# Editing a nanobody against a gammaproteobacterial dehydratase

The target was a dehydratase from Gammaproteobacteria, possibly a single domain of the protein.

Target sequence: MLDTQRDTPADYSDALYRVYFEVGEWQQIALGAISAFLLERSRDHPAFHFDPASVQRVDHGYALDLPMQLIPEVVRALAERNVAVYQVVRRGRV

Starting nanobody (numbered sequentially along the chain): QVQLVESGGGLVQVGGSLRLSCVVSGSVGDIEVMGWYRQAPGKRREMVADIFSDGGTKYAGSVKGRFTISRDNAKKTSYLQMNNVKPEDTGVYYCRLVSLQLYWGQGTQVTVSS

A model of the two together, with the target as the first chain:
């Protein structure tokens, strides 16, 4: 059985990907946007547990682990709060 | 400016109860999520409970059925009712709030003794 969806946008599984979001952070507004969205999303999804303390401030942004399908939704959450997003880098499946 | 002030911590005997409070001062706008985290000596900070603006709640498995989170939106206050406490509940309890920004409190010590 080949997992042809792994590492592609077609991965609808609960598998986690380590992702770096390079953002223009101002007074933790970017962190707030990420946290609010993922906390809300996790309340009704028992297979996805989100802990805001697990978000790592690195370089010029944040690194965290999340399912493939949530990556574009985090980008949307950042944009809705007018956070500049400079890169979104999927660094690998966890 | 925004401050989160925890209170209600202290010494409690195994099987006992405590109620923690977190009062938000300052202008924060609409509060999306209030929550409680804890950190025991030598361990990572962990989620205990979250309460959302519509009153929905989420708990860590280790406290489910024993702890209850609530919020009073008019007073901008979150409560954590801790019942049937165990030695492993010992730690510093931090209030956390998410609105436009993410804010942490300074923490309040809870010590469970026999």
């Amino acid at each position: 059985m080949l997992d042809t969806q792994r590492d592609t946008p077609a991965d609808y599984s609960d598998a986690l990907y380590r992702v770096y979001f390079e953002v223009g952070e101002w007074q933790q507004i970017a962190l707030g946007a990420i946290s609010a969205f993922l906390l809300e999303r996790s309340r009704d999804h028992p297979a996805f547990h989100f802990d805001p303390a697990s978000v790592q401030r690195v370089d010029h942004g944040y690194a965290l682990d999340l399912p493939m399908q949530l990556i574009p939704e985090v980008v949307r959450a950042l944009a809705e709060r007018n956070v500049a997003v400079y890169q979104v880098v999927r660094r690998g499946r966890v | 400016q925004v401050q989160l002030v925890e209170s209600g911590g202290g010494l409690v005997q195994v099987g006992g109860s405590l109620r923690l409070s977190c009062v938000v001062s300052g202008s924060v706008g609409d509060i999306e999520v209030m929550g409680w985290y804890r950190q025991a000596p030598g361990k990572r900070r962990e989620m205990v409970a979250d309460i959302f603006s519509d009153g929905g709640t989420k708990y860590a498995g280790s406290v489910k059925g024993r702890f209850t989170i609530s919020r009073d939106n008019a007073k901008k206050t979150s409560y954590l009712q801790m019942n049937n406490v165990k030695p492993e509940d010992t730690g510093v309890y931090y209030c956390r709030l998410v609105s436009l920004q993410l804010y942490w409190g300074q923490g309040t010590q809870v010590t469970v003794s026999s």

All structures and changes in binding described here are computed predictions, not measurements.

## R96L

Our calculations indicated that R96L, in the binder's CDR3, strongly favored complex formation. Arg96 had only grazed the target's Leu39 and Pro52, and leucine did the same, but the binder's framework residue Trp104 now packed against the target's Pro52 and Ala53. Removing a long, charged side chain from beside this nonpolar patch probably let the surfaces settle together. This candidate became the best design so far.

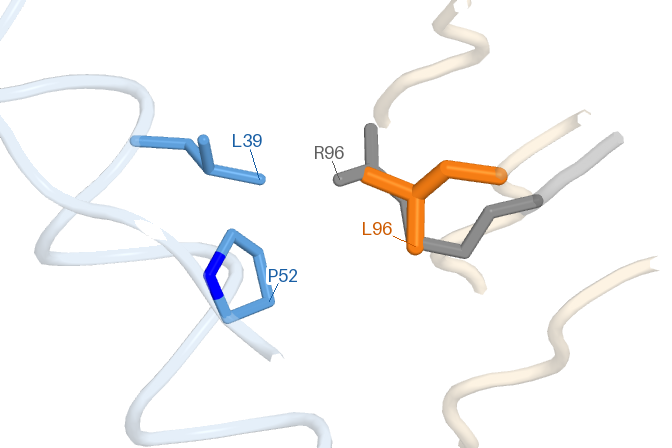
Close-up of R96L near the target's Leu39 and Pro52, with the old side chain in gray, the new one in orange and target residues in blue. Dashes in these pictures mark polar contacts in a single prediction; only those that persist from model to model count as bonds in the text.

## L96I and Q101T

The predicted consequence of L96I and Q101T together was a gain in binding. Ile96 kept the light touch of leucine. Farther along CDR3, Gln101 had hydrogen-bonded to the backbone of the target's Gln27 and packed against Gln27, Gln28 and Ile29. The shorter Thr101 concentrated on Gln28, packing against it and bonding to its backbone, while the binder's Val98 gained contact with the target's Ser35. The loop may have seated more closely, although neither edit could be credited alone. Both were carried forward.

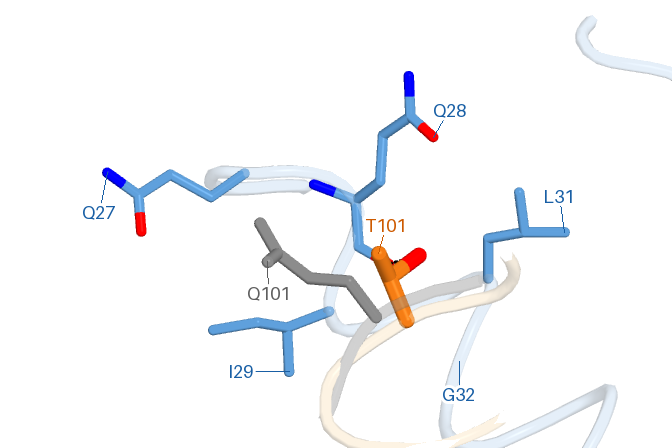
Close-up of Q101T with the target's Gln27, Gln28, Ile29, Leu31 and Gly32.

## S99D and T101I

Under S99D and T101I, both in CDR3, modelled binding was much worse. The backbone of Ser99 had hydrogen-bonded to the target's Arg81, whereas Asp99 hardly reached it and formed no salt bridge. Ile101 still packed against the target's Gln28 but, lacking a hydroxyl, lost the hydrogen bond. The binder's Val98 and Leu102 also lost their packing on the target's Ser35 and Leu31, respectively. New contacts from the binder's Arg45 to Ala53 and Leu100 to Arg81 evidently did not compensate, and neither edit was kept.

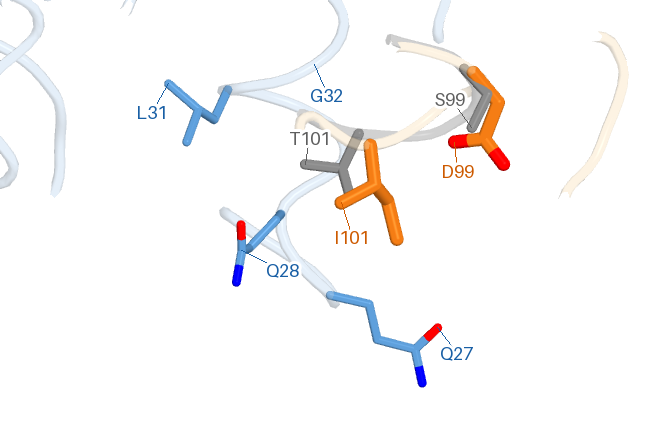
Close-up of T101I and S99D with the target's Gln27, Gln28, Leu31 and Gly32.

## T101K

The T101K candidate was predicted to underperform the best design so far by a wide margin. Lysine packed against the target's Gln27, giving up both the packing and the backbone hydrogen bond that threonine had made with Gln28. A long, flexible cation seemed a poor substitute for a short hydroxyl group beside this target loop. Thr101 stayed.

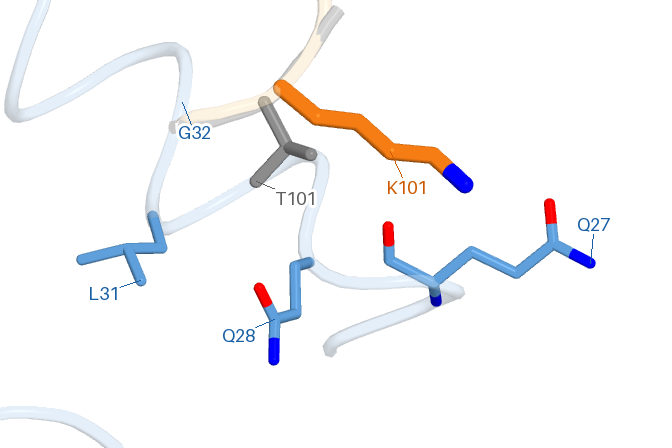
Close-up of T101K with the target's Gln27, Gln28, Leu31 and Gly32.

## I96R and T101I

Our calculations indicated that I96R with T101I strongly disfavored complex formation. The complex could not be modelled reliably, so no new contacts could be read. The pair returned a charge to the binder position beside the target's Leu39 and Pro52 and removed the hydroxyl facing Gln28. Either change could have contributed, and both were discarded.

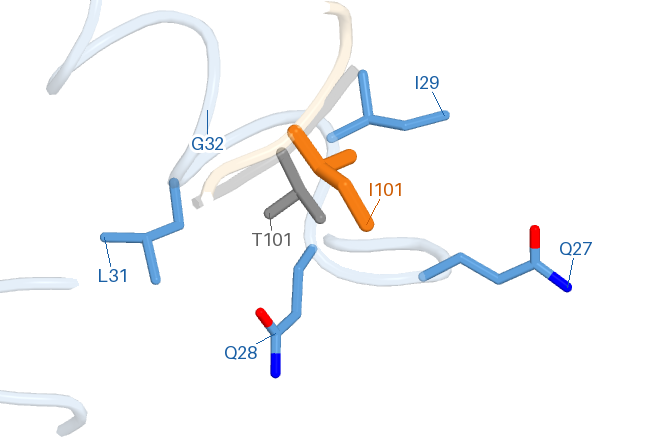
Close-up of T101I with the target's Gln27, Gln28, Ile29, Leu31 and Gly32.

## I96T

For I96T, the computed result was a loss in binding. Isoleucine had brushed the target's Leu39 and Pro52, while threonine held no consistent contact. Both side chains branch at the beta carbon, so branching alone was apparently not enough. Together with the arginine results, this suggested that the site preferred a medium-sized hydrocarbon side chain. Ile96 was retained.

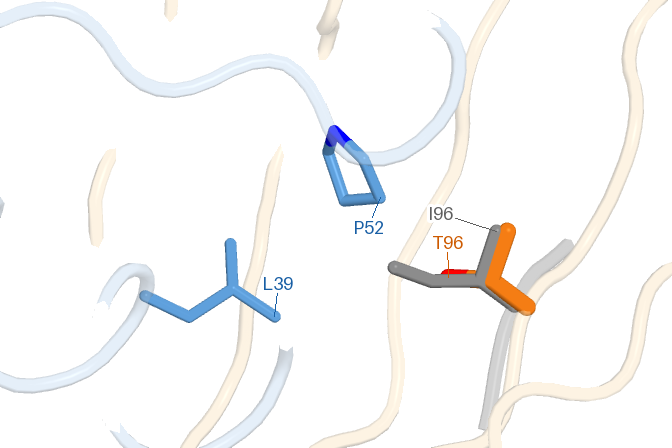
Close-up of I96T with the target's Leu39 and Pro52.

## L100Q

Under L100Q, in CDR3, predicted binding was better. Leu100 had made a backbone hydrogen bond to the target's Arg81. Gln100 lost that bond and lay lightly against the target's Gln28, Ile29, Gly32 and Arg81. These contacts did not readily explain the gain, although a polar amide may suit a loosely packed position better than leucine does. The edit joined Ile96 and Thr101 in the best design so far.

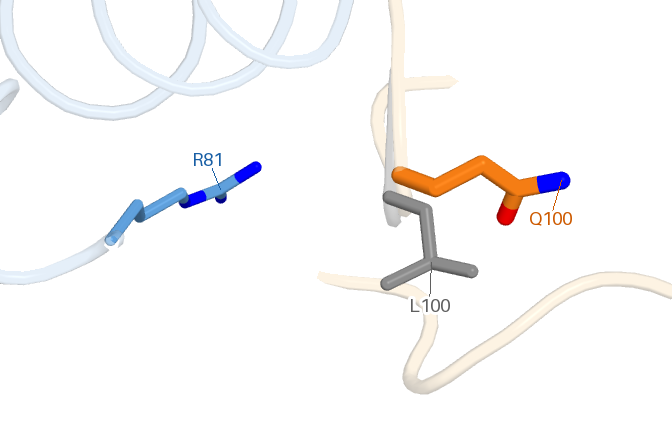
Close-up of L100Q with the target's Arg81.

## F52A

In the model, the F52A candidate fell far short of the best design so far. Phe52, in CDR2, had packed against Leu39, Glu40 and Arg43 on a target helix, whereas alanine only skimmed Arg43. The binder's Asp54 also lost its salt bridge with Arg43, and its Lys58 lost a hydrogen bond to Ser42 while gaining packing on Arg43. The ring therefore appeared both to cover the helix and to support the polar contacts around it. Phe52 was kept.

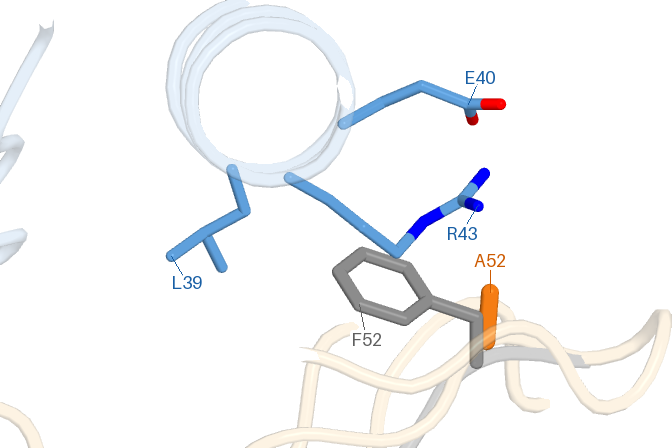
Close-up of F52A with the target's Leu39, Glu40 and Arg43.

## D54E and G56L

Our calculations indicated that the CDR2 edits D54E and G56L disfavored complex formation. Glu54 preserved the salt bridge with the target's Arg43. Leu56 packed against that arginine, which glycine had scarcely touched, and the binder's Lys58 packed there too. However, the binder's Glu32 now lay close to the target's Glu40. Repulsion between these acids may have offset the added packing, but the share of each edit was unclear. Neither was adopted.

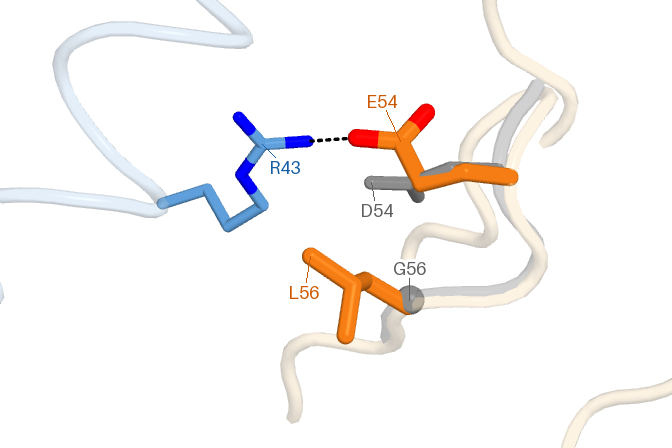
Close-up of D54E and G56L with the target's Arg43.

## F52V and D54E

Combining F52V with D54E brought a large predicted loss. Valine made only glancing contact with the target's Glu40 and Arg43 and none with Leu39, and Glu54 had no lasting contact in place of the Asp54 salt bridge. The binder's Asp50 paired with Arg43 instead, while its Lys58 shifted its packing from Ser42 to Arg43. Since glutamate had formed the bridge when Phe52 was present, loss of the ring was the likelier cause of this rearrangement. The candidate was set aside.

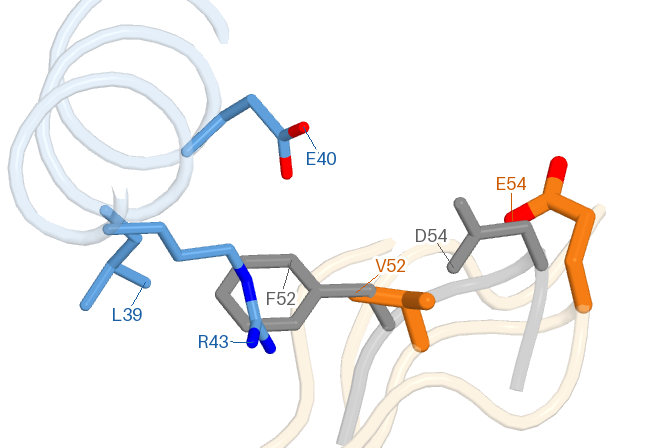
Close-up of F52V and D54E with the target's Leu39, Glu40 and Arg43.

## L102Y

Under L102Y, in CDR3, binding was expected to be much worse. Tyrosine packed against the target's Leu31 and Pro52, as leucine had, but the binder's Trp104 lost its packing on Pro52. The larger, more rigid ring may have crowded its neighbor off a nonpolar patch that the two had shared. Leu102 remained.

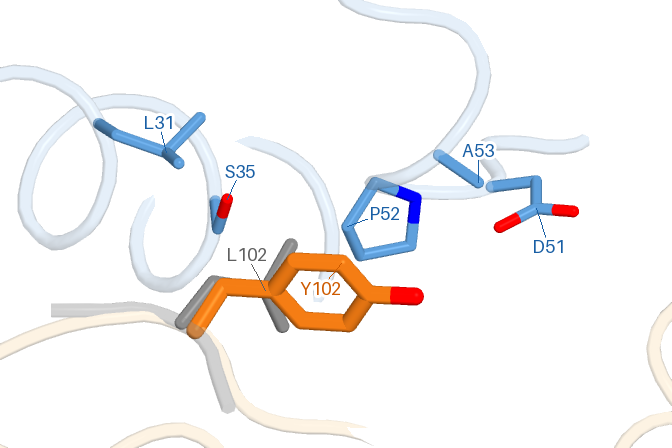
Close-up of L102Y with the target's Leu31, Ser35, Asp51, Pro52 and Ala53.

## V33Y and Q100W

The candidate carrying V33Y and Q100W underperformed the best design so far in the prediction. Tyr33, in CDR1, packed against the target's Leu39 just as valine had, and Trp100 restored the backbone hydrogen bond to Arg81 seen with leucine. The binder's Ile96 gained packing on the target's Pro52, but Trp104 lost it, and the binder's Lys58 lost its packing on Ser42 and its bond to that residue's backbone. The added bulk may have shifted the binder, though neither edit could be singled out. Both were dropped.

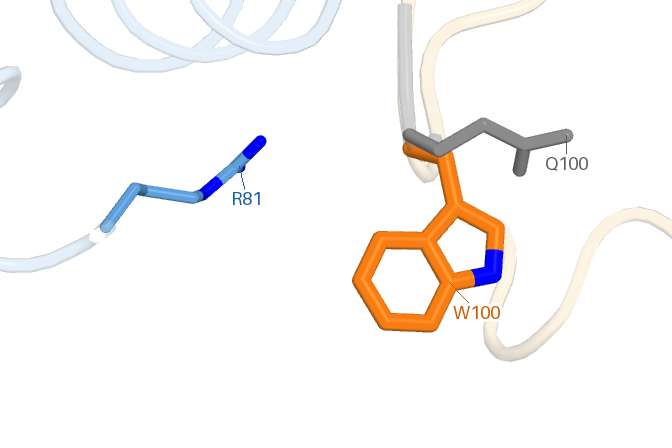
Close-up of Q100W with the target's Arg81.

## T101G

Our calculations indicated that T101G disfavored complex formation. Without a side chain, position 101 lost its packing and hydrogen bond with the target's Gln28 and only brushed Gln28 and Gly32. The backbone of the binder's Leu102 formed a new hydrogen bond to Gln28. That partial replacement might explain why glycine cost less than lysine had. Thr101 was again retained.

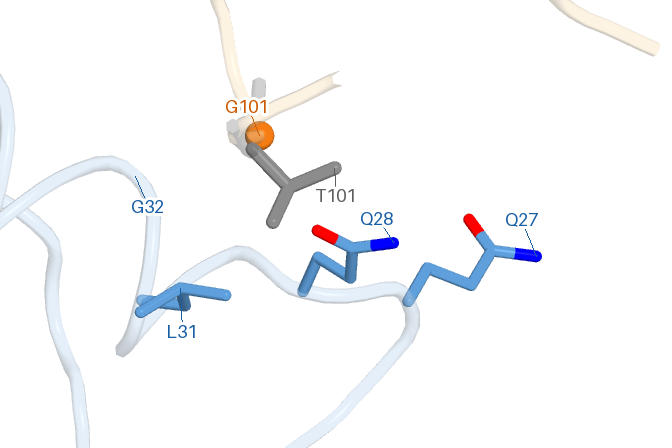
Close-up of T101G with the target's Gln27, Gln28, Leu31 and Gly32.

## V98Y

The computed consequence of V98Y was a large loss, and the binder could not be placed with confidence. Val98, in CDR3, had nestled against the target's Gly32, Ser35 and Ala36. Such small residues let a compact side chain approach a helix closely, and tyrosine was probably too large for that space. The edit was not kept.

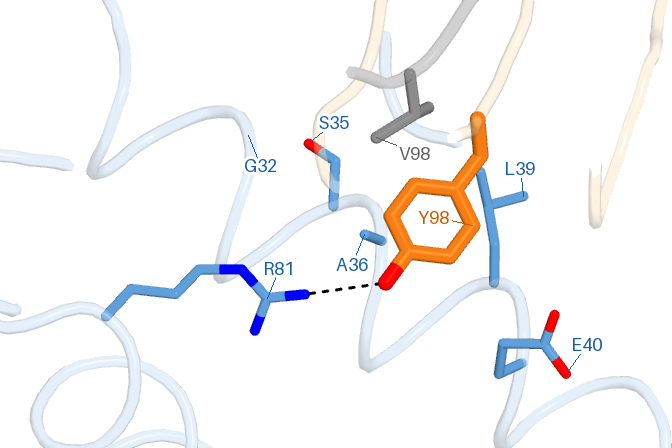
Close-up of V98Y with the target's Gly32, Ser35, Ala36, Leu39, Glu40 and Arg81.

## D50E and V98D

Under D50E and V98D, predicted binding was much worse, and no dependable arrangement of the complex emerged. Asp50, in CDR2, had made only marginal contact with the target's Leu39. Aspartate at position 98 is close to valine in size but would place a charge against the uncharged Gly32, Ser35 and Ala36 surface. That was a plausible cause, although the longer Glu50 could also have contributed. Neither edit was carried forward.

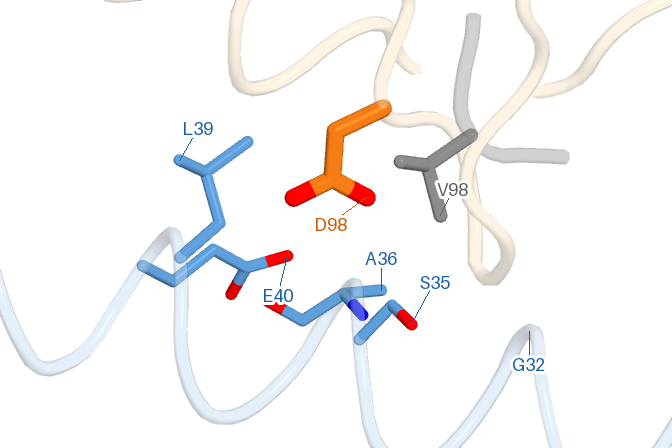
Close-up of V98D with the target's Gly32, Ser35, Ala36, Leu39 and Glu40.

## G56L

The candidate with G56L alone was predicted to bind less well than the best design so far. Leucine again turned glycine's faint contact with the target's Arg43 into packing, with no other contact changing, so the contacts did not account for the loss. Glycine may permit a CDR2 backbone shape that leucine strains. This edit could thus have explained the earlier loss alongside D54E, and Gly56 stayed.

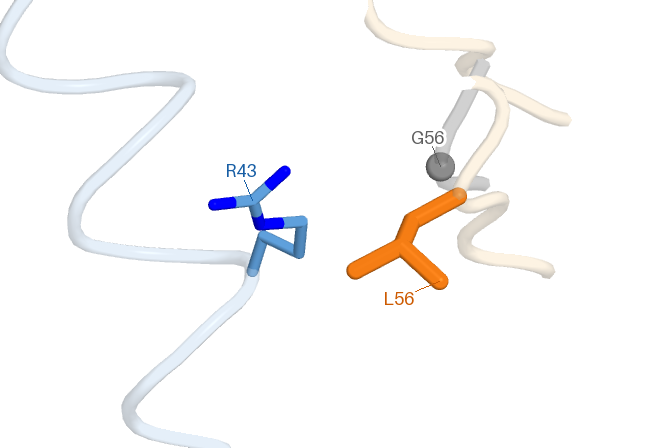
Close-up of G56L with the target's Arg43.

## D50N and F52M

Our calculations indicated that D50N with F52M disfavored complex formation. Asn50 stayed at the fringe of the target's Leu39, and Met52 kept the packing on Leu39, Glu40 and Arg43. However, the binder's Asp54 came near the like-charged Glu40, and its Lys58 lost a hydrogen bond to Ser42 while gaining packing on Arg43. The loss was smaller than with alanine or valine at position 52, consistent with methionine partly replacing the ring, although D50N clouded the comparison. Both edits were discarded.

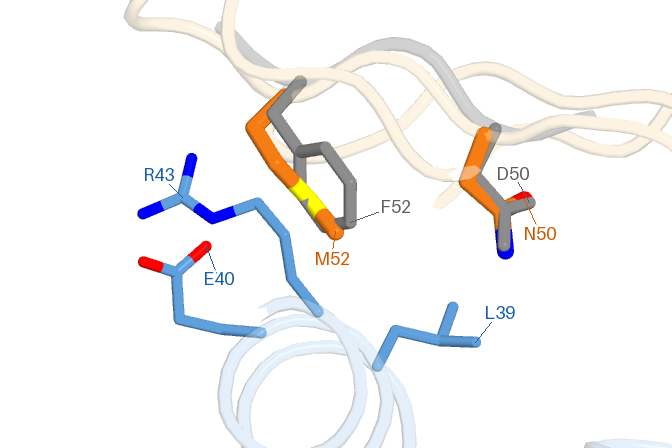
Close-up of F52M and D50N with the target's Leu39, Glu40 and Arg43.

## The final design

The best design overall was the L100Q candidate, which differed from the start by R96I, L100Q and Q101T, all in CDR3. Its interface was modelled with confidence, and it was predicted to bind far better than the starting nanobody.

Final sequence: QVQLVESGGGLVQVGGSLRLSCVVSGSVGDIEVMGWYRQAPGKRREMVADIFSDGGTKYAGSVKGRFTISRDNAKKTSYLQMNNVKPEDTGVYYCILVSQTLYWGQGTQVTVSS

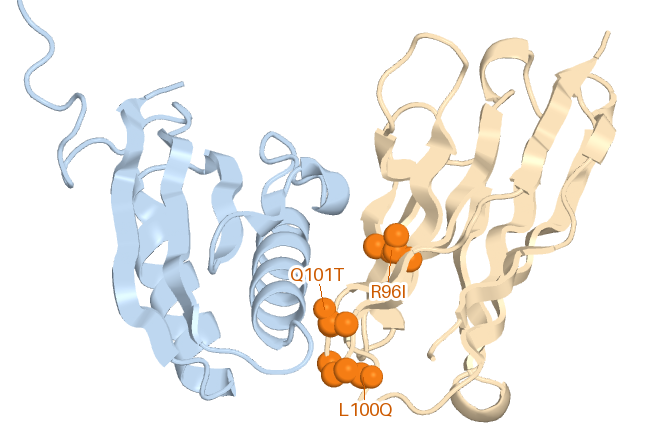
The whole final complex, with the target in pale blue, the binder in pale orange and the side chains that differ from the start as orange spheres.

## What this target wants from a binder

The predictions favored close nonpolar packing along the target's helices. The binder's compact Val98 fitted against Gly32, Ser35 and Ala36, Val33 met Leu39, and Phe52 spanned Leu39, Glu40 and Arg43. Around the target's Pro52 lay the binder's Tyr37, Leu102 and Trp104, with Leu102 also reaching Leu31 and Trp104 reaching Ala53. Position 96 did best with isoleucine or leucine, despite making little direct contact.

Polar contacts completed the favored interface. The binder's Glu32 and Asp54 formed salt bridges with Arg81 and Arg43, respectively, Lys58 bonded to Ser42, and the Ser99 backbone bonded to Arg81. Position 101 favored a short, hydrogen-bonding threonine facing Gln28, and position 100 favored glutamine, for less certain reasons.

The predictions argued against arginine or threonine at binder position 96, aromatic bulk at 98 or 102, small side chains at 52, leucine in place of Gly56, and lysine or glycine at 101. Paired edits also cautioned against a charge at 98, isoleucine at 101 and acids drawn close to the target's Glu40. An added contact was no guarantee of better predicted binding, especially when neighboring residues lost theirs.